# Nanobody substitutions against a DUF559 domain-containing protein

The target is a DUF559 domain-containing protein from *Brachybacterium nesterenkovii*.

Target sequence: MSHPVEVLCELAGMLGHADLVAAIDSTMSPSFALAGMTAERIRTHAETKGGFRHKRRLLSALADARPGVRSPGETFMRLILREAGFPEPEVAVEVWDPLARKRRYIDAGFREGNVGLEDDGDVHRVTRGAWRADEARRDGLATAGWVLRRMTGGDLPRPDAFLLRVRQAFLERGLDAPAPGDWRGRRLLVGAMDHEFSRRW

Starting nanobody, the binder: DVQLVESGGGVVQPGGSLRLSCVASGYTFSLSFMGWYRQAPGKEREKVAHINKDGSLWYADSAKGRFTISRDESKNTVYLQMNSLRPEDTAAYYCRATDASLEKTYWGQGTLVTVSS

This is the structural model for those sequences.
Amino acid sequence: MSHPVEVLCELAGMLGHADLVAAIDSTMSPSFALAGMTAERIRTHAETKGGFRHKRRLLSALADARPGVRSPGETFMRLILREAGFPEPEVAVEVWDPLARKRRYIDAGFREGNVGLEDDGDVHRVTRGAWRADEARRDGLATAGWVLRRMTGGDLPRPDAFLLRVRQAFLERGLDAPAPGDWRGRRLLVGAMDHEFSRRW
Amino acid sequence: DVQLVESGGGVVQPGGSLRLSCVASGYTFSLSFMGWYRQAPGKEREKVAHINKDGSLWYADSAKGRFTISRDESKNTVYLQMNSLRPEDTAAYYCRATDASLEKTYWGQGTLVTVSS
């Protein structure tokens, strides 16, 4: 029995596409996942339920949903990149940190060029310990050969600068990237509300 | 301008080895990436291996364990050591370099590798 899937069916009538994708990603998130919620289980429920209003919208958002996403900001980052013409990043990239001798996870990334992407949101590091831990993580990932690009709160409504930084990393790493003309003048994130709550669950 | 000249191609039996060289000349200080690509008859060009400015490496699955990319910075040369060659490795091999700041990509003219008995 999937109580979250009934909520998703209702939300399909209330949310725009990007917010609906984020809602679906949330049900498959490591932070909220219960008993193996998957895209297949959601699709099966929706199709077994029969015709209901907004079924097409739910199935469309489901096609864009991915497991392993930890926040709506990561969903929006993925959607912006895809709509801009970048390849779809791998979600939750595992990297060995040789300095700390442990595994790290990058929000999203491209293993071919070791280009990592991070949704930084409105990060206010509360303690010096948190700041030093972040610096140690960044140093470990850099030593493992990763270049990181961060998306911040200001990038969501105006992603051009972030996309240019990702493009520059792509070119440095010999990856093909879209030209700025491929994304400029287009709405890259359709159906997302500009709420601080949309970046956190 | 940057010019890339490949060498080291030839005909080799299956199981053999070849070492390809790509010498870069011109304004090479701004290059951010160098890589090896190949194109077999009737197929699209594919990346085989690359080396980034910071020394990090990448290999296609078809190359892992058999091919090694390396760089001699004093000679502006990138090598591809190809071991355990197979008939499927038969292709024209191309060197590519990228200047990310100028957004320019340079290709060599290629060197032919034929693996046949």
């Amino acid at each position: 029995m999937s109580h979250p899937v009934e909520v998703l069916c209702e939300l399909a009538g209330m949310l725009g596409h990007a917010d609906l994708v984020a809602a679906i990603d949330s049900t498959m998130s490591p932070s909220f996942a219960l008993a193996g919620m998957t895209a297949e289980r959601i699709r099966t429920h929706a199709e077994t339920k029969g015709g209901f209003r907004h079924k097409r919208r739910l199935l469309s958002a489901l096609a864009d949903a991915r497991p392993g996403v930890r926040s709506p900001g990561e969903t929006f980052m993925r959607l912006i990149l895809r709509e801009a013409g970048f390849p779809e990043p791998e979600v939750a990239v595992e990297v060995w940190d040789p300095l700390a001798r442990k595994r790290r996870y990058i929000d999203a990334g491209f293993r071919e060029g070791n280009v990592g992407l991070e949704d930084d949101g409105d990060v206010h590091r509360v303690t010096r310990g948190a700041w030093r831990a972040d610096e140690a993580r960044r140093d470990g990932l850099a030593t493992a050969g990763w270049v990181l690009r961060r998306m911040t709160g200001g990038d969501l409504p105006r992603p051009d600068a972030f996309l240019l930084r990702v493009r520059q990393a792509f070119l440095e790493r010999g990856l093909d990237a879209p030209a700025p003309g491929d994304w400029r003048g287009r709405r890259l994130l359709v159906g997302a509300m500009d709420h601080e709550f949309s970046r956190r669950w | 301008d940057v010019q890339l000249v490949e060498s080291g191609g030839g005909v080799v039996q299956p199981g053999g080895s070849l070492r390809l060289s790509c010498v870069a000349s011109g304004y090479t200080f701004s290059l951010s990436f160098m890589g090896w690509y190949r194109q077999a008859p009737g197929k699209e060009r594919e990346k085989v291996a690359h080396i980034n400015k910071d020394g990090s490496l990448w290999y296609a699955d078809s190359a892992k364990g058999r091919f090694t990319i390396s760089r001699d910075e004093s000679k502006n040369t990138v090598y591809l050591q190809m071991n355990s060659l197979r008939p499927e490795d038969t292709a024209a091999y191309y060197c590519r370099a990228t200047d990310a700041s100028l957004e320019k990509t340079y290709w060599g003219q290629g060197t032919l590798v034929t693996v046949s008995s």

Every structure and binding effect described here was computed, not measured in a laboratory.

## 1. Leucine in place of Asn52

The substitution was in CDR2, one of the nanobody's three variable loops (numbering runs sequentially along each chain). The mutant was predicted to bind more tightly than the starting design, so it became the baseline. Asn52 had packed against the target's Arg173, and Leu52 kept that contact. Around it, the binder's Asp54 lost a salt bridge with Arg173, while Tyr37 and Lys47 gained hydrogen bonds to the target's backbone. A likely reason for the gain is that nonpolar leucine suits packing against the carbon chain of Arg173 better than polar asparagine does.

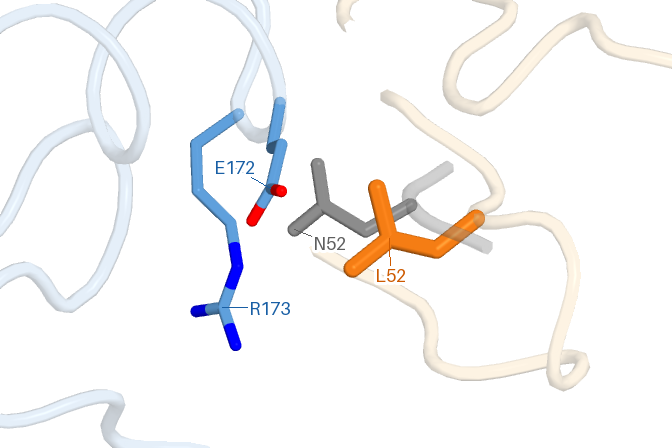
Leucine in place of Asn52, with the target's Glu172 and Arg173; the old side chain is gray, the new one orange and the target's residues blue. Each close-up shows one of several predicted models, with close polar atoms joined by dashes; some don't hold up in repeat predictions, and the text doesn't count them.

## 2. Asparagine in place of Ser32

Ser32 sits in CDR1. With asparagine there, the mutant was predicted to bind about as tightly as the baseline, which stayed in place. Ser32 had only grazed the target's Glu172. Asn32 packed against that residue, and its side chain hydrogen-bonded to the backbone of Leu171 and Glu172. Elsewhere, however, the binder's Phe33 lost its packing on Arg173 and Tyr37 lost its hydrogen bond to the backbone of Gly174. The new polar contacts were probably offset by these losses.

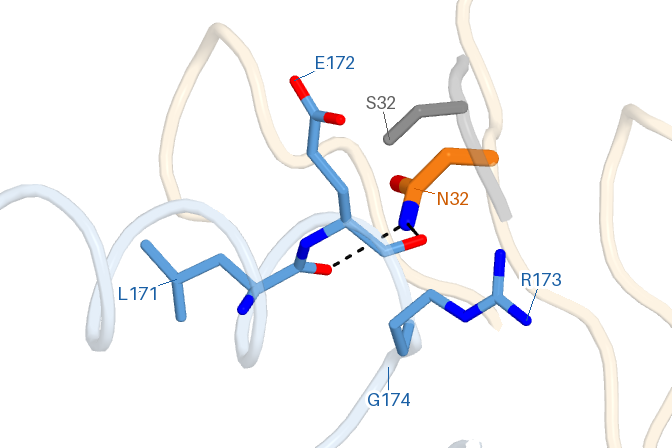
Asparagine in place of Ser32, with the target's Leu171, Glu172, Arg173 and Gly174.

## 3. Asparagine in place of Ser101

This substitution fell in CDR3. Predicted binding was essentially unchanged, and the baseline was kept. Ser101 had made only marginal contact with the target's Gln168, and Asn101 made no lasting contact at all. The simplest inference is that a side chain contributing so little could be exchanged for another small polar one at little cost.

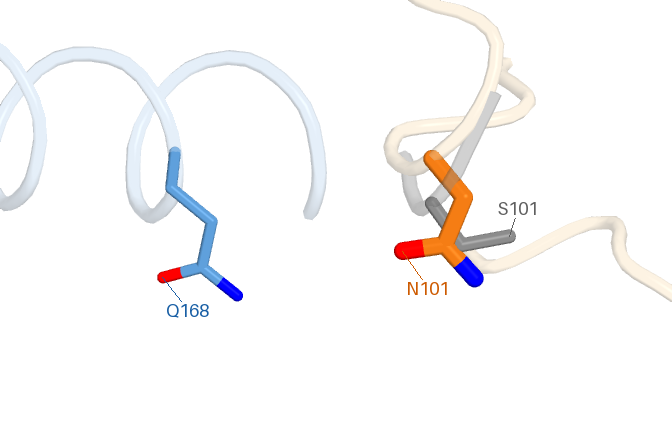
Asparagine in place of Ser101, with the target's Gln168.

## 4. Tyrosine in place of Phe33

Phe33 is a CDR1 residue, and tyrosine differs from it by a single hydroxyl group. The mutant was predicted to bind far more weakly, so the baseline did not change. Phe33 had packed against the target's Glu172, Arg173 and Gly174; Tyr33 kept the last two but lost Glu172. In CDR3, the binder's Arg96 also lost its packing on Gly174, and Thr98 lost its packing on Leu171. Perhaps the added polar group was poorly accommodated where a plain aromatic ring had fitted, though the contacts alone do not account for so large a drop.

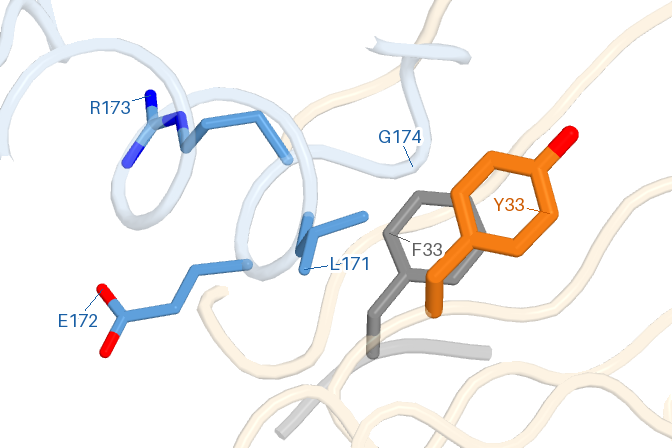
Tyrosine in place of Phe33, with the target's Leu171, Glu172, Arg173 and Gly174.

## 5. Asparagine in place of Ser56

Position 56 lies in CDR2. The mutant with asparagine was predicted to bind more tightly than the baseline and replaced it, so Leu52 and Asn56 were now carried together. Ser56 had made no steady contact with the target, whereas Asn56 just reached Gly145 and Arg173. The longer polar side chain may help by extending toward the target, but contacts this slight explain the gain only in part.

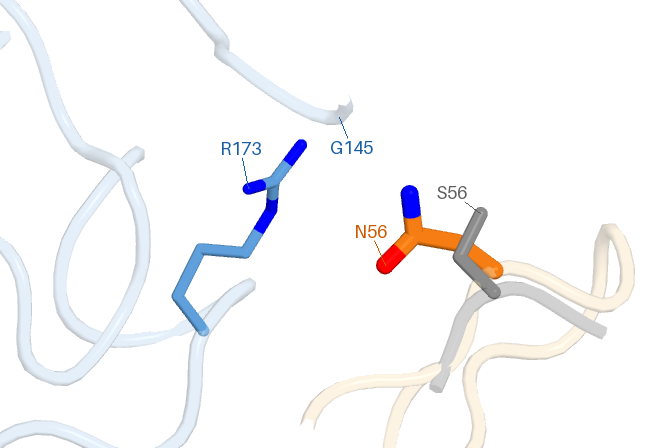
Asparagine in place of Ser56, with the target's Gly145 and Arg173.

## 6. Serine in place of Phe29 and isoleucine in place of Thr98

These substitutions, in CDR1 and CDR3 respectively, were made together. The double mutant was predicted to bind far more weakly, and the baseline stayed as it was. Phe29 had not touched the target, and neither did Ser29. Thr98 had packed on the target's Leu171, while Ile98 packed on Gly174 instead. The binder's Lys47 exchanged backbone hydrogen bonds for a salt bridge with Glu112. Losing the large nonpolar Phe29 may have disturbed the shape of CDR1, but nothing here separates its effect from that of Ile98.

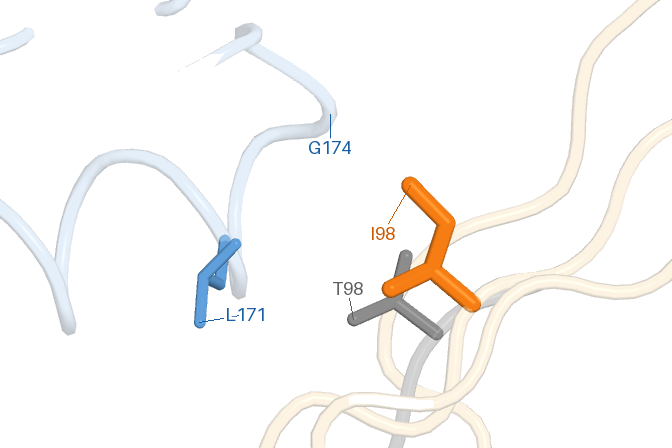
Isoleucine in place of Thr98, with the target's Leu171 and Gly174.

## 7. Tyrosine in place of Trp58

Trp58 stands in CDR2. Changing it to tyrosine gave a mutant predicted to bind far more weakly, and the baseline was retained. The tryptophan had packed on the target's Arg111 and Glu112, and its side chain had hydrogen-bonded to the backbone of both. Tyr58 packed on Glu112 alone. Although tyrosine is also aromatic, its smaller ring system probably could not cover the same surface.

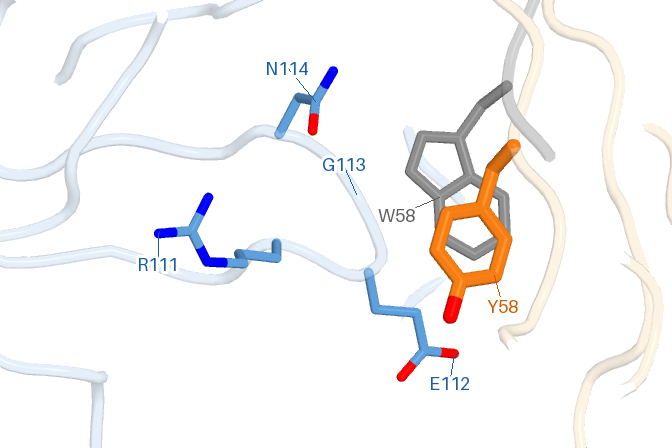
Tyrosine in place of Trp58, with the target's Arg111, Glu112, Gly113 and Asn114.

## 8. Glutamine in place of Ala100

Here the change was in CDR3, from a small nonpolar residue to a longer polar one. The mutant was predicted to bind about as well as the baseline, which remained unchanged. Ala100 had packed on the target's Leu171 and Glu172, and Gln100 kept neither contact. In compensation, the binder's His50 packed on Arg173, Trp58 on Gly113 and Leu102 on Leu171. These new contacts may have made up for what was lost.

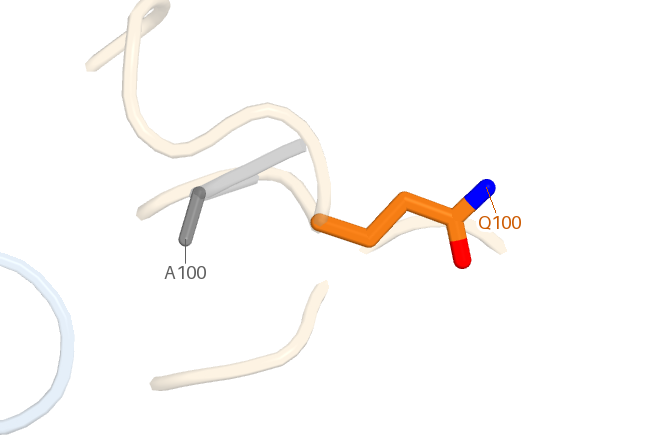
Glutamine in place of Ala100, with the old binder laid onto the new pose; no target residue is close enough to be drawn.

## 9. Threonine in place of Asn56

This mutant revisited the CDR2 position where asparagine had entered the baseline. It was predicted to bind far more weakly, and Asn56 was kept. Thr56 still brushed the target's Gly145 and Arg173, and touched Asn114 as well, so its own contacts do not explain the drop. Elsewhere, the binder's Tyr37 and Lys47 lost backbone hydrogen bonds, while Lys47 and Asp54 formed salt bridges with Glu112 and Arg173. One possible factor is that threonine is shorter and lacks asparagine's amide group.

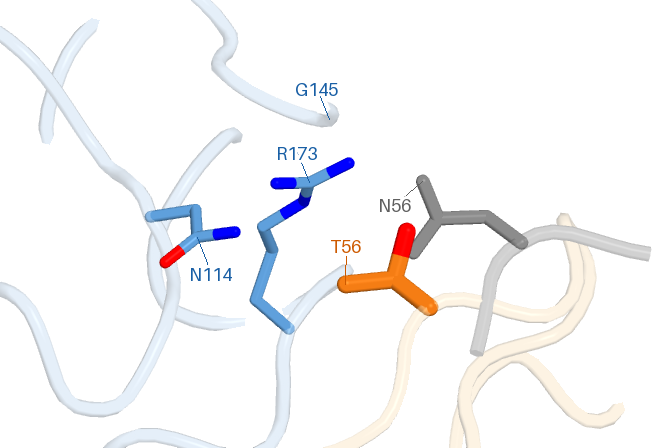
Threonine in place of Asn56, with the target's Asn114, Gly145 and Arg173.

## 10. Leucine in place of Phe33

At this CDR1 position, leucine is nonpolar like phenylalanine but has no aromatic ring. The mutant was predicted to bind far more weakly, leaving the baseline as it was. Phe33 had packed on the target's Glu172, Arg173 and Gly174. With Leu33, no placement of the binder was reliable enough for new contacts to be read. The result suggests that nonpolar character alone is not enough here, and that the flat ring matters.

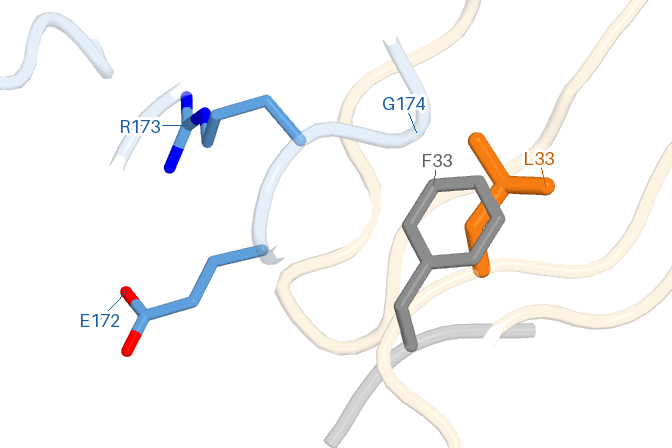
Leucine in place of Phe33, with the target's Glu172, Arg173 and Gly174.

## 11. Lysine in place of Phe33

The same CDR1 residue was now replaced by a long, positively charged one. Predicted binding was far weaker, and the baseline kept Phe33. Again the prediction gave no trustworthy placement, so the fate of the packing on the target's Glu172, Arg173 and Gly174 cannot be described. A plausible cause is that lysine gives up the aromatic ring and brings a positive charge close to Arg173, which is also positive.

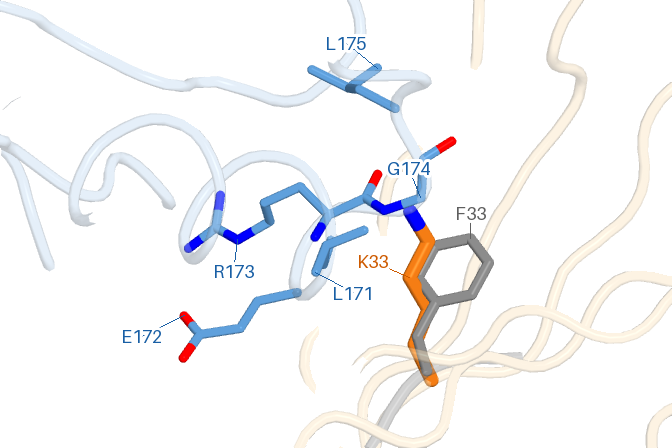
Lysine in place of Phe33, laid onto the earlier design's pose, with the target's Leu171, Glu172, Arg173, Gly174 and Leu175.

## 12. Alanine in place of Ser101

In this CDR3 mutant, serine's hydroxyl was removed. Predicted binding was about the same, and the baseline was not replaced. Ser101 had made just a fringe contact with the target's Gln168, and Ala101 made none that lasted. As with asparagine at this position, the likely reason is that there was little interaction to lose.

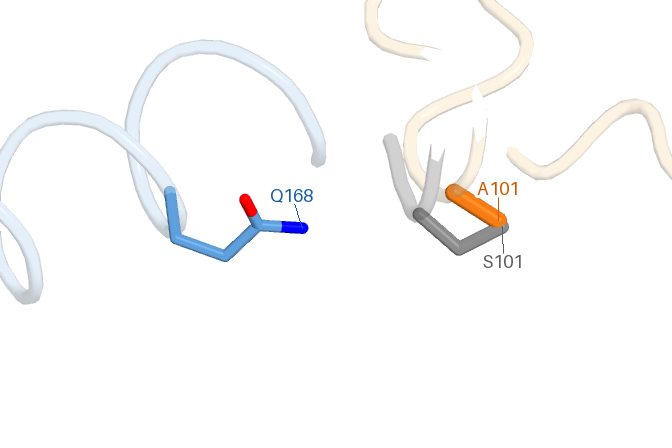
Alanine in place of Ser101, with the target's Gln168.

## 13. Glutamate in place of Asp54 and tyrosine in place of Thr98

One substitution was in CDR2 and the other in CDR3. Together they gave a mutant predicted to bind far more tightly, and it became the baseline. Asp54 had made no steady contact in the previous baseline; Glu54 packed on the target's Gly145 and formed a salt bridge with Arg173. Thr98 had packed on Leu171; Tyr98 kept that contact, added Glu172 and hydrogen-bonded to Gln168. Longer reach at 54 and a larger aromatic side chain at 98 probably both suit this surface, but the pair was never split, so neither can be given the credit.

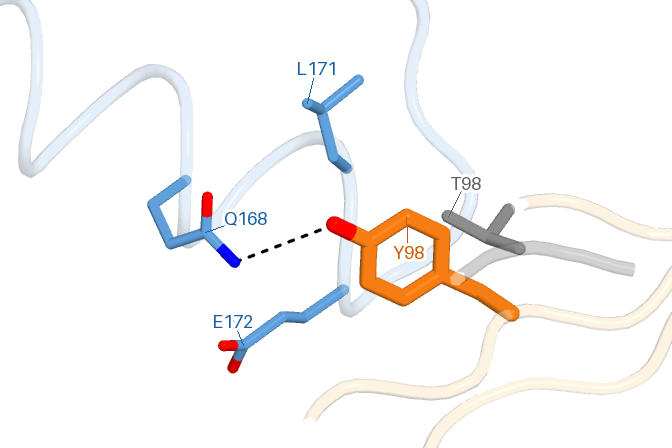
Tyrosine in place of Thr98, with the target's Gln168, Leu171 and Glu172.

## 14. Proline in place of Leu52

Leu52, in CDR2, had come into the baseline earlier. The proline mutant was predicted to bind far more weakly, so leucine stayed. Leu52 had packed on the target's Gly113 and Arg173. For Pro52 the predicted placement was too uncertain to show what replaced those contacts. Proline's rigid ring restricts the backbone, which may have upset the loop.

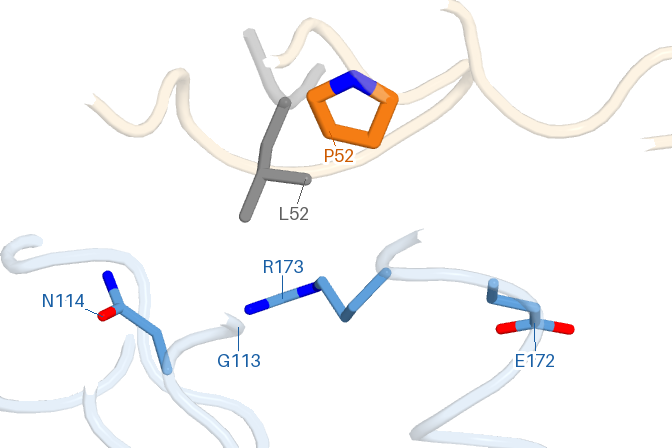
Proline in place of Leu52, with the target's Gly113, Asn114, Glu172 and Arg173.

## 15. Asparagine in place of Trp58 and tyrosine in place of Arg96

These changes, in CDR2 and CDR3, were tested as a pair. The double mutant was predicted to bind far more weakly, and the baseline stood. Trp58 had packed on the target's Glu112, while Arg96 had only skimmed Gly174 and Asp176. No dependable arrangement was predicted for the mutant. Losing the large aromatic surface of Trp58 is a likely contributor, but the share due to Arg96 is unknown.

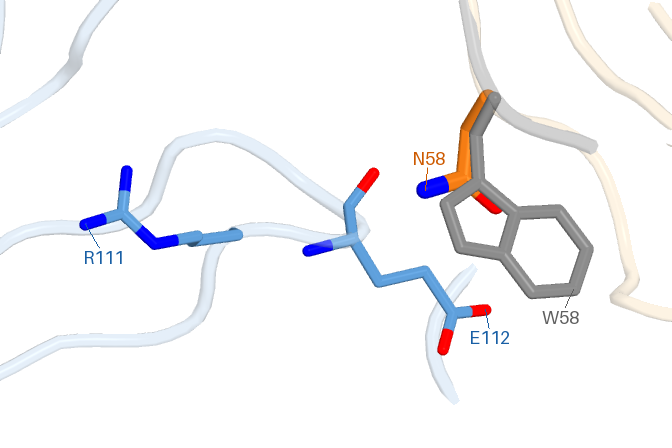
Asparagine in place of Trp58, laid onto the earlier design's pose, with the target's Arg111 and Glu112.

## The best design

The best design was the mutant from trial 13, carrying Leu52, Glu54, Asn56 and Tyr98. It was predicted to bind far more tightly than the starting nanobody. In its predicted complex, Asn56 hydrogen-bonded to the target's Asn114 and to the backbone of Ala144, a firmer role than when it first appeared.

Best design: DVQLVESGGGVVQPGGSLRLSCVASGYTFSLSFMGWYRQAPGKEREKVAHILKEGNLWYADSAKGRFTISRDESKNTVYLQMNSLRPEDTAAYYCRAYDASLEKTYWGQGTLVTVSS

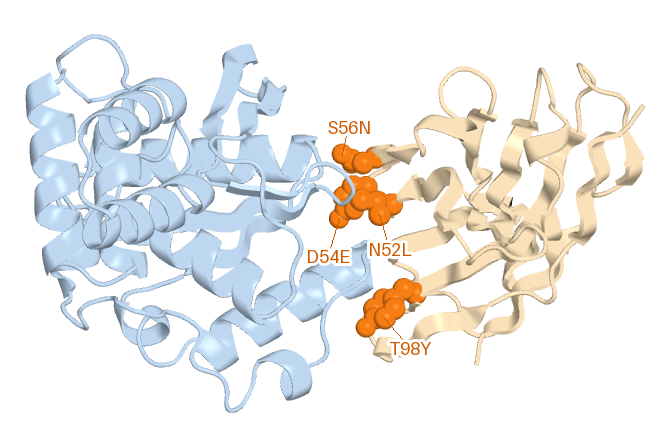
The whole final complex, with the target in pale blue, the binder in pale orange and the side chains that differ from the start as orange spheres.

## What this target wants from a binder

The predictions favor an aromatic, nonpolar side chain at position 33, against the target's Glu172, Arg173 and Gly174: tyrosine, leucine and lysine all fared far worse than phenylalanine. They also favor tryptophan at 58, over Glu112. Tyrosine was not enough there, and asparagine failed alongside a change at Arg96.

At 52, leucine was preferred to asparagine, and proline is best avoided. At 56, asparagine was preferred to both serine and threonine. Glutamate at 54, facing Arg173, and tyrosine at 98, near Gln168, Leu171 and Glu172, are favored as a pair, with their separate contributions unknown. Lys47, which was never varied, paired with Glu112 in the best design and looks worth keeping.

Positions 32, 100 and 101 tolerated the substitutions tried, so they offer room for change but showed no predicted gain. A new contact is not a gain in itself: similar rearrangements around Lys47 accompanied both weaker and tighter predicted binding.